# Interface mutations in a minibinder against a virion structural protein

The target is a virion structural protein, possibly a single domain of it, and the binder is a 94-residue minibinder.

Target sequence: MIIKLSPYAPLPGSDERLVLARVGEVLTVNGQSFDFTPLPEGGELPAEAIGSEWFAGPVVRREGRLEFSLRLPLADGASAAARFPEPMLIEADGPVELPR

Starting binder sequence: NEELEKLKEIALSFAKLLKLFAGDGFDGEVRFKFKLPDEDDPIKGSMKFKEKKEGELNAYVYDKEENELYVFELKLVDDDFYIYKEYEEEEEEQ

In silico complex, binder last:
């Protein structure tokens, strides 16, 4: 999986956070699981079709690999790595470490 | 027709995916890109899905210039979609 992050500043007083986990081609986003196994090679699924506000753009399968764009809420004092995140290559199952 | 058969496969794959995520009443557009064997240029386009009623979808297939190429009528049977009717938009009734 390749995960791109789109950072944003939450509204004051909100408690928005992103928690990701992966199992195969299933991505769990804040406890909600999304199985992308049926997405065909070269297919593009728009964010509005996914039923989650956490997807910032379409989900794509390219060369067998899923590519995601997710919103990343920034905490106060967020690091440069969180404010300007590089795409992450996730090859292992389990929790996904996010930049802070 | 290799293109047509590939487009059918893609439509069935997307129908299954949309059923998993959207549940009821997804009307929306997906995009596709694939290469046929021995072809240098990929085939690109979009599909618009419209639910007719529970378990029945139409897939409208467009090329990259938004010309409507095909229509597939899909029916859900035991968690799998099947194409039970297909036609080209050029063959419209009078």
């Amino acid at each position: 999986m390749i995960i791109k992050l789109s950072p944003y500043a939450p509204l004051p007083g909100s408690d928005e956070r992103l928690v990701l986990a992966r199992v195969g081609e299933v991505l769990t986003v804040n406890g909600q699981s999304f199985d992308f196994t049926p997405l065909p090679e070269g297919g593009e699924l728009p964010a509005e079709a996914i039923g989650s506000e956490w997807f910032a753009g379409p989900v794509v399968r390219r060369e067998g690999r899923l590519e995601f764009s997710l919103r990343l809420p920034l905490a106060d004092g967020a690091s440069a790595a969180a404010r300007f995140p590089e795409p992450m290559l996730i090859e292992a199952d389990g929790p996904v470490e996010l930049p802070r | 027709n290799e293109e047509l058969e590939k487009l059918k496969e893609i439509a069935l794959s997307f129908a299954k995916l949309l059923k998993l995520f959207a549940g009821d009443g997804f009307d929306g557009e997906v995009r596709f890109k694939f290469k046929l064997p021995d072809e240098d240029d990929p085939i690109k386009g979009s599909m618009k899905f419209k639910e007719k009623k529970e378990g029945e979808l139409n897939a409208y297939v467009y090329d990259k210039e938004e010309n409507e190429l095909y229509v597939f009528e899909l029916k859900l049977v035991d968690d799998d979609f099947y194409i039970y009717k297909e036609y080209e938009e050029e063959e419209e009734e009078q």

The site runs from Phe34 to Gly51 of the target and includes strands, loops and a short helical turn. The binder faces it with its first helix, its first strand and the loop between them. All structures and binding effects described here are computed predictions, not experimental measurements.

Each mutant alters the binder and is compared with the baseline, the best design up to that point.

## Serine 13 to proline, lysine 75 to glutamate

Binder Ser13, in the first helix, rests against target Pro40, while Lys75 has no stable target contact. The modelled interaction gets weaker. The new proline meets target Pro38 instead, and binder Phe14, Leu17 and Leu20 lose contact with target Glu44, Leu45 and Pro38, respectively. Proline cannot donate a backbone hydrogen bond and probably distorts the helix.

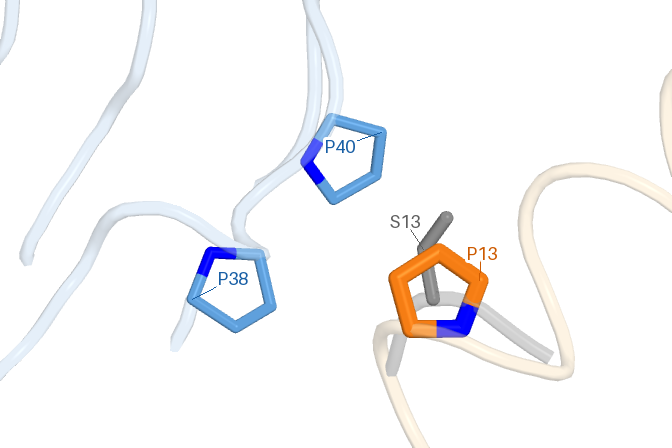
Serine 13 to proline near target Pro38 and Pro40, with the old side chain gray, the new one orange and target residues blue. The close-ups each come from a single predicted structure, whose polar contacts are dashed; a bond that most other predictions lack is treated as absent in the text.

## Phenylalanine 14 to alanine, leucine 20 to tyrosine

On the same helix, Phe14 covers target Leu39, Pro40, Gly43 and Glu44, and Leu20 touches target Pro38. Predicted affinity decreases sharply. No reliable binding arrangement emerges. Removing the ring likely leaves a gap, though the bulkier tyrosine may also interfere.

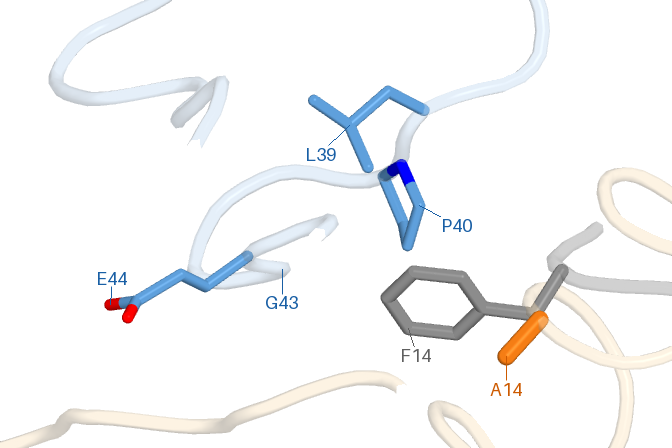
Phenylalanine 14 to alanine, with target Leu39, Pro40, Gly43 and Glu44.

## Phenylalanine 21 to alanine, arginine 31 to asparagine

Helix residue Phe21 lies against target Phe34, Asp35, Phe36 and Leu45. Arg31, in the first strand, contacts target Glu44 and forms a backbone hydrogen bond with it. The pair is predicted to destabilize the complex greatly, leaving the binder's placement uncertain. Alanine is probably too small to cover the target's aromatic patch, but its effect cannot be separated from the asparagine's.

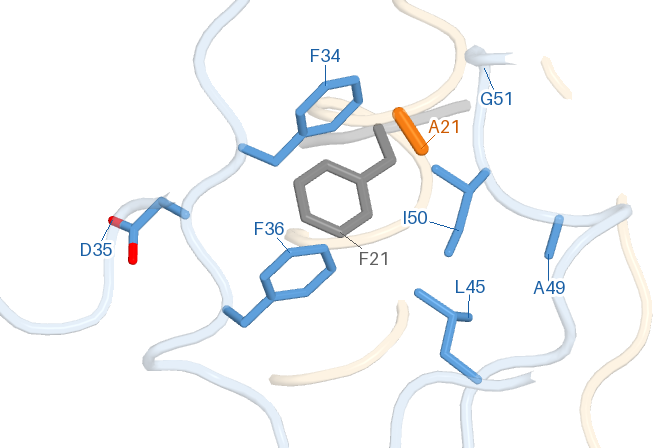
Phenylalanine 21 to alanine, with target Phe34, Asp35, Phe36 and Leu45.

## Phenylalanine 21 to serine, valine 30 to phenylalanine

Phe21 occupies the target's aromatic patch, and strand residue Val30 grazes target Glu44, Leu45 and Pro46. The modelled interaction gets much weaker, with no dependable docked structure. A small, polar serine is likely a poor partner for aromatic rings, and a ring at position 30 may crowd the interface.

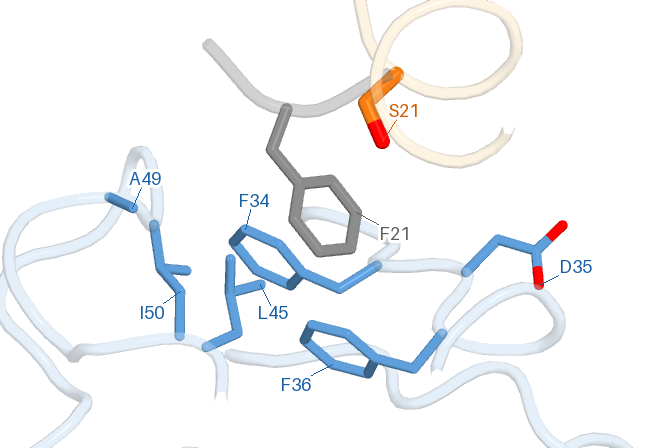
Phenylalanine 21 to serine, with target Phe34, Phe36 and Leu45.

## Leucine 17 to glycine, glutamate 29 to arginine

Helix residue Leu17 nestles against target Pro38, Leu39 and Leu45, while loop residue Glu29 only brushes target Pro46. Predicted affinity decreases steeply, and the binder cannot be placed with confidence. Glycine removes a nonpolar side chain and tends to loosen helices, making it a likelier cause than the peripheral charge reversal.

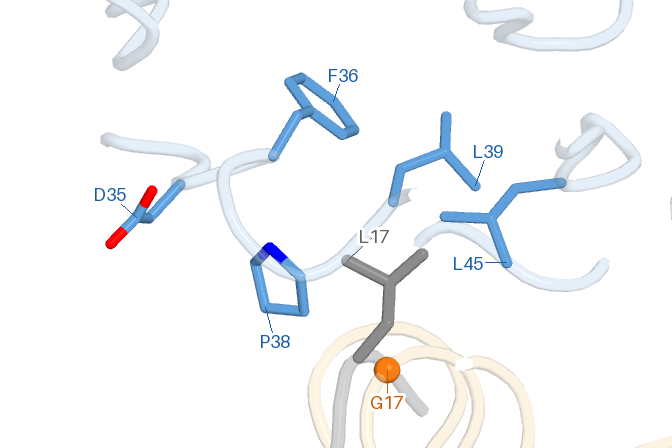
Leucine 17 to glycine, with target Pro38, Leu39 and Leu45.

## Phenylalanine 21 to leucine, lysine 33 to serine

Phe21 contacts target Phe34, Asp35, Phe36 and Leu45, and strand residue Lys33 makes a backbone hydrogen bond with target Gly42. This mutant is predicted to stabilize the complex and becomes the baseline.

Leu21 keeps only the contacts with target Phe34 and Phe36, and binder Leu17 now reaches Phe36 too. Ser33 retains the backbone bond, which does not require a particular side chain. A smaller but still hydrophobic residue at 21 may let the helix seat better, although either mutation could contribute.

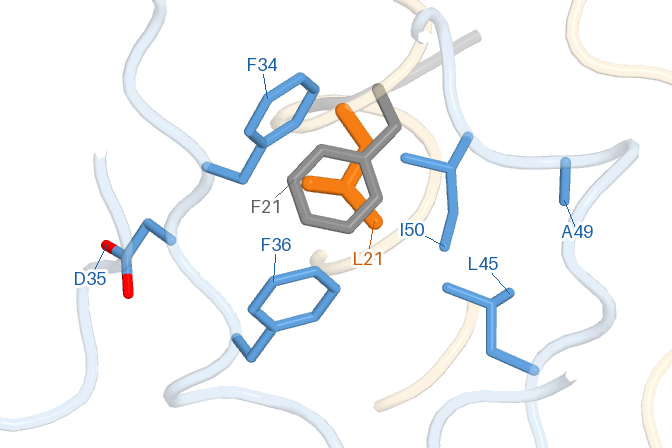
Phenylalanine 21 to leucine, with target Phe34, Asp35, Phe36 and Leu45.

## Aspartate 80 to glutamate, glutamate 88 to glutamine

Neither Asp80, in the binder's fifth strand, nor loop residue Glu88 has a lasting target contact. Predicted affinity is essentially unchanged, and the baseline stays. The replacements also remain off the interface, which likely explains the tolerance.

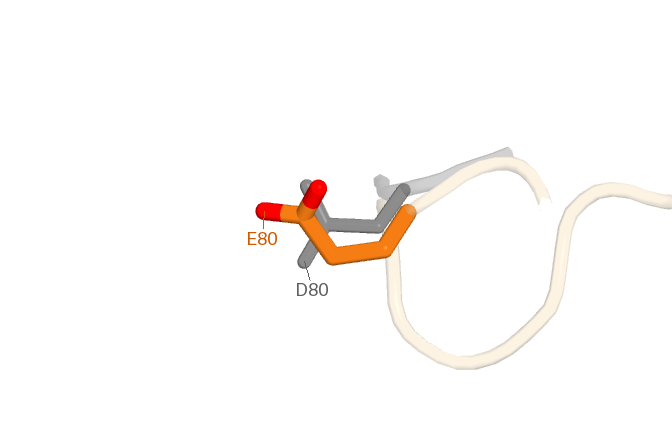
Aspartate 80 to glutamate, with no target residue close enough to draw.

## Leucine 17 to alanine, glutamate 29 to glutamine

Leu17 now touches target Phe36, Pro38, Leu39 and Leu45, while Glu29 skims target Pro46. The modelled interaction gets far weaker, and no credible arrangement remains. Alanine suits helices, so lost hydrophobic bulk is a more plausible cause than lost helix stability. Position 29 again changes too, so the attribution is tentative.

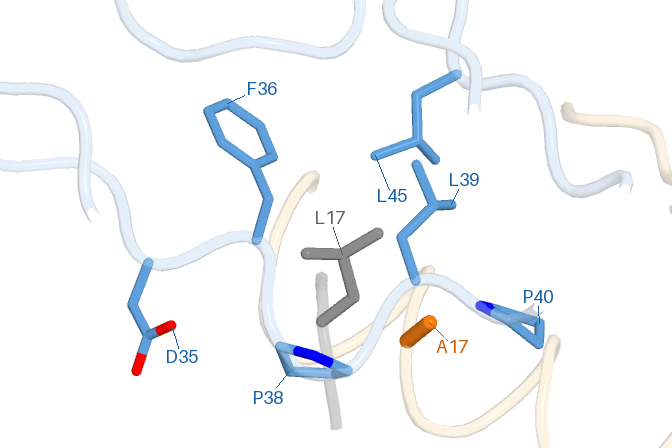
Leucine 17 to alanine, with target Phe36, Pro38, Leu39 and Leu45.

## Phenylalanine 32 to tyrosine, aspartate 80 to glutamate

Strand residue Phe32 lightly touches target Gly42, and Asp80 lies away from the site. The modelled interaction holds about level, so neither mutation is kept. Tyr32 makes the same faint contact, suggesting that the added hydroxyl is accommodated but offers little.

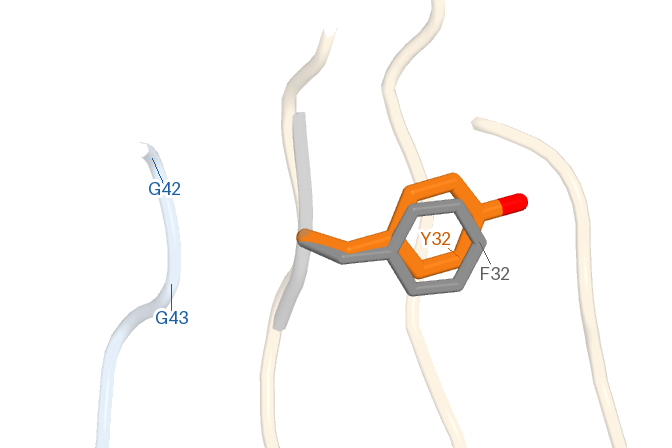
Phenylalanine 32 to tyrosine, with target Gly42 and Gly43.

## Leucine 17 to tyrosine, phenylalanine 32 to serine

Leu17 fills the space among target Phe36, Pro38, Leu39 and Leu45, whereas Phe32 just reaches target Gly42. Together the mutations are predicted to destabilize the complex severely, and the docking becomes unreliable. Tyrosine may be too large for this space, and losing the ring at 32 may undermine the binder's own fold.

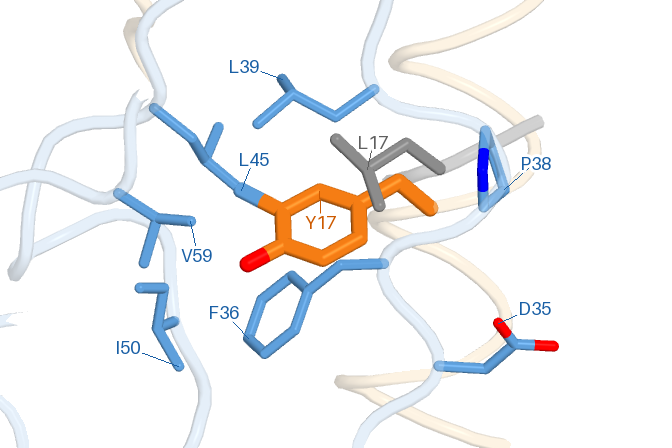
Leucine 17 to tyrosine, with target Phe36, Pro38, Leu39 and Leu45.

## Leucine 18 to glutamine, arginine 31 to tryptophan

Helix residue Leu18 grazes target Leu45 and Ala49. In this baseline, Arg31 forms a salt bridge with target Glu44 alongside its backbone bond and packing. Predicted affinity decreases. Trp31 keeps the bond and packing but cannot pair charges, and Gln18 has no persistent target contact. Either the lost salt bridge or the added polarity at 18 could be responsible.

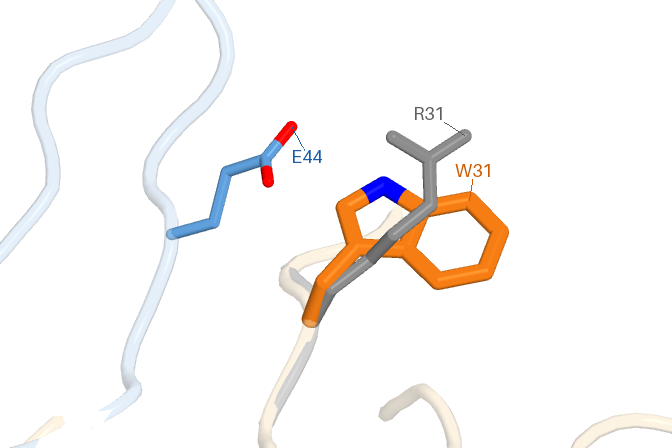
Arginine 31 to tryptophan, with target Glu44.

## Leucine 21 to lysine, arginine 31 to asparagine

Leu21 sits against target Phe34 and Phe36, and Arg31 pairs with target Glu44. The modelled interaction gets much weaker. Lys21 leaves the rings for target Ala49 and Ile50, hydrogen bonding to the Ala49 backbone. Asn31 keeps the backbone bond and packing with Glu44, but a hydrogen bond replaces the salt bridge. These new polar contacts apparently cannot repay the lost hydrophobic cover and charge pairing.

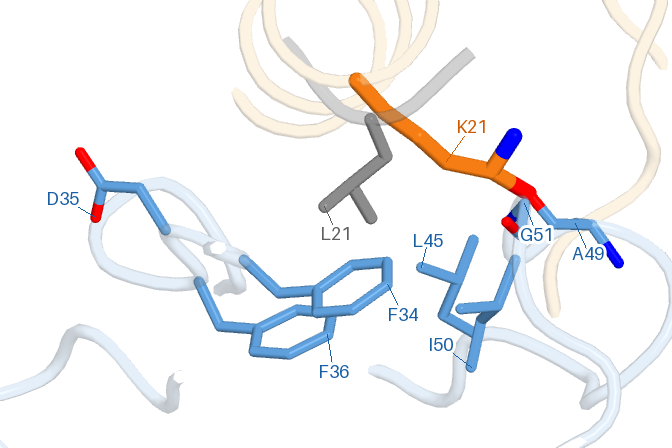
Leucine 21 to lysine, with target Phe34, Phe36, Ala49 and Ile50.

## Leucine 12 to alanine, leucine 17 to valine

Helix residue Leu12 has no regular target contact, while Leu17 meets target Phe36, Pro38, Leu39 and Leu45. Predicted affinity increases, and both mutations enter the baseline.

Val17 keeps all of these partners except Leu39, and Ala12 stays off the interface. Binder Phe14 trades target Glu44 for Leu45, and binder loop residue Phe26 gains target Pro46 and Glu48. Valine may preserve enough nonpolar bulk while letting its neighbors settle closer, though a contribution from Ala12 cannot be excluded.

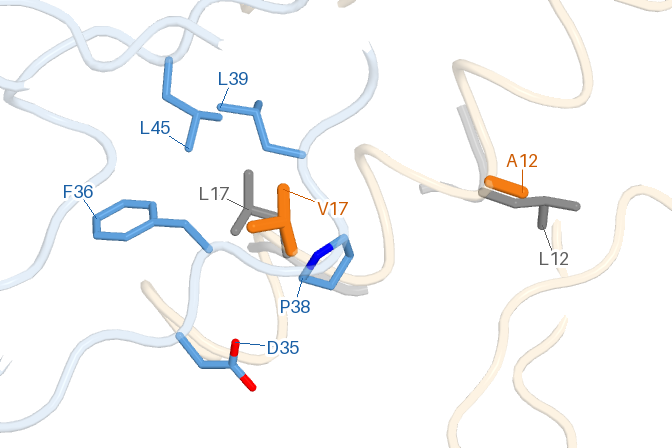
Leucine 17 to valine and leucine 12 to alanine, with target Phe36, Pro38, Leu39 and Leu45.

## Glutamate 65 to lysine, valine 77 to isoleucine

Loop residue Glu65 and Val77, in the fourth strand, lack stable target contacts. The pair is predicted to leave the complex about as stable as before and is not retained. Neither new residue engages the target, so even a charge reversal here seems to matter little.

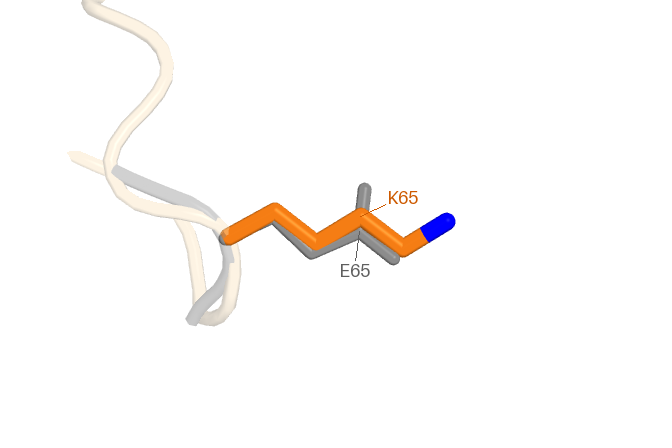
Glutamate 65 to lysine, with no target residue close enough to draw.

## Lysine 75 to glutamate, glutamate 93 to aspartate

Lys75, in the fourth strand, and Glu93, near the C-terminus, both lie outside the interface. Predicted affinity barely moves, and the baseline stands. Neither replacement engages the target, although binder Ile10 now rests on target Pro40. The tolerance of Glu75 points to proline as the cause of the first mutant's predicted loss.

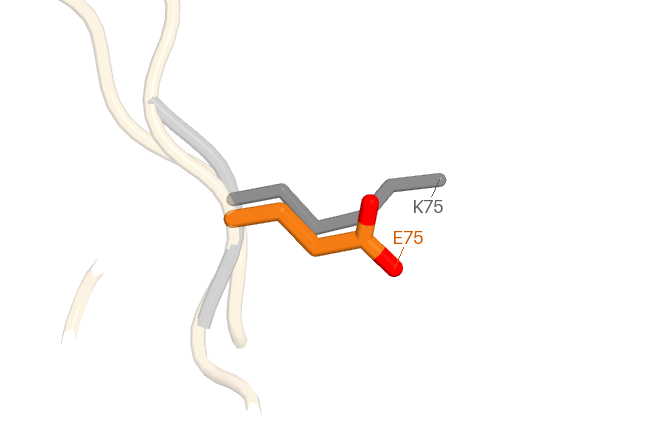
Lysine 75 to glutamate, with no target residue close enough to draw.

## Phenylalanine 14 to asparagine, leucine 21 to histidine

Phe14 covers target Leu39, Pro40, Gly43 and Leu45, and Leu21 covers target Phe34 and Phe36. The modelled interaction gets drastically weaker, leaving no trustworthy arrangement. Both mutations put polar groups against largely nonpolar surfaces, a likely cost that cannot be divided between them.

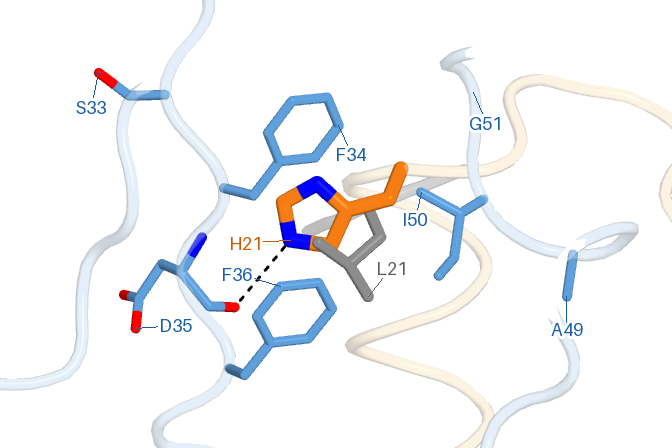
Leucine 21 to histidine, with target Phe34, Asp35 and Phe36.

## Isoleucine 10 to valine, aspartate 80 to glutamate

In the baseline, helix residue Ile10 only grazes target Pro40, and Asp80 is remote from the site. This mutant is predicted to destabilize the complex. Val10 still brushes Pro40 and binder Val17 gains target Leu39, but binder Phe26 loses target Pro46 and Glu48. Since Glu80 appears in two neutral mutants, valine is the likelier cause, though its local contacts do not explain the shift.

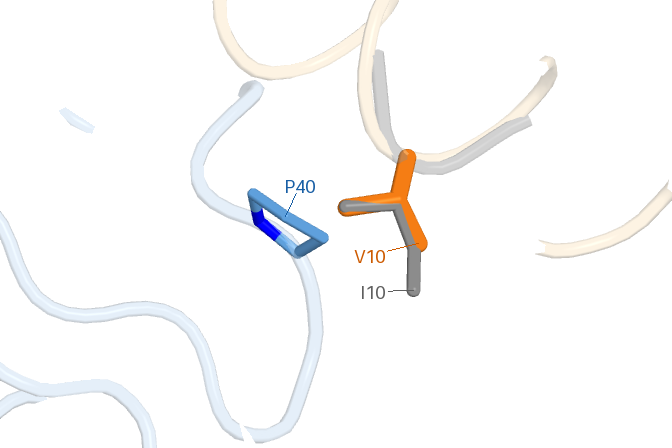
Isoleucine 10 to valine, with target Pro40.

## The final design

The best design combines leucine 12 to alanine, leucine 17 to valine, phenylalanine 21 to leucine and lysine 33 to serine. Its predicted affinity is far higher than that of the starting binder, and its interface is modelled with confidence.

Final sequence: NEELEKLKEIAASFAKVLKLLAGDGFDGEVRFSFKLPDEDDPIKGSMKFKEKKEGELNAYVYDKEENELYVFELKLVDDDFYIYKEYEEEEEEQ

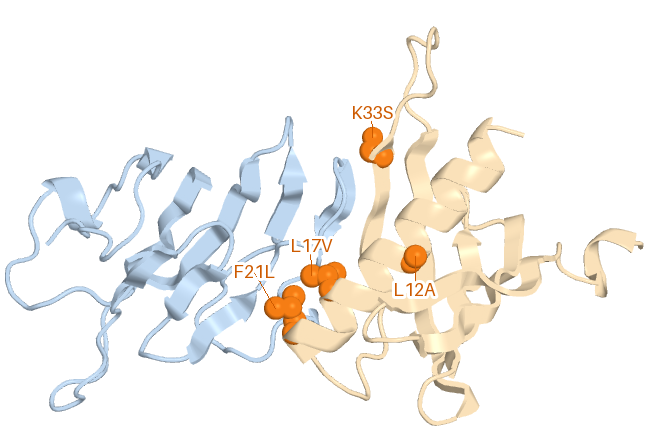
The final complex, with the target pale blue, the binder pale orange and side chains that differ from the start as orange spheres.

## What the target wants from a binder

The predictions favor a closely fitted hydrophobic helix face. Binder position 14 suits a large nonpolar residue, here phenylalanine, over target Leu39, Pro40, Gly43 and Leu45. Position 17 suits a compact branched one, with valine against target Phe36, Pro38 and Leu45 in the best design. Position 21 suits leucine against target Phe34 and Phe36.

Around this core, binder Ser13, Lys16 and Leu20 line the target's Pro38 to Pro40 loop, Phe26 covers target Pro46, Glu48 and Ala49, and Val30 meets target Leu45. Binder positions 31 and 33 make backbone hydrogen bonds with target Glu44 and Gly42. Arginine is favored at 31, possibly for its charge, while serine suffices at 33.

With the caveat that every mutation was tested in a pair, the predictions argue against tiny or polar residues at 14, 17 and 21, tyrosine at 17, proline within the helix and shortening Ile10. The substitutions tested far from the site offer no predicted gain.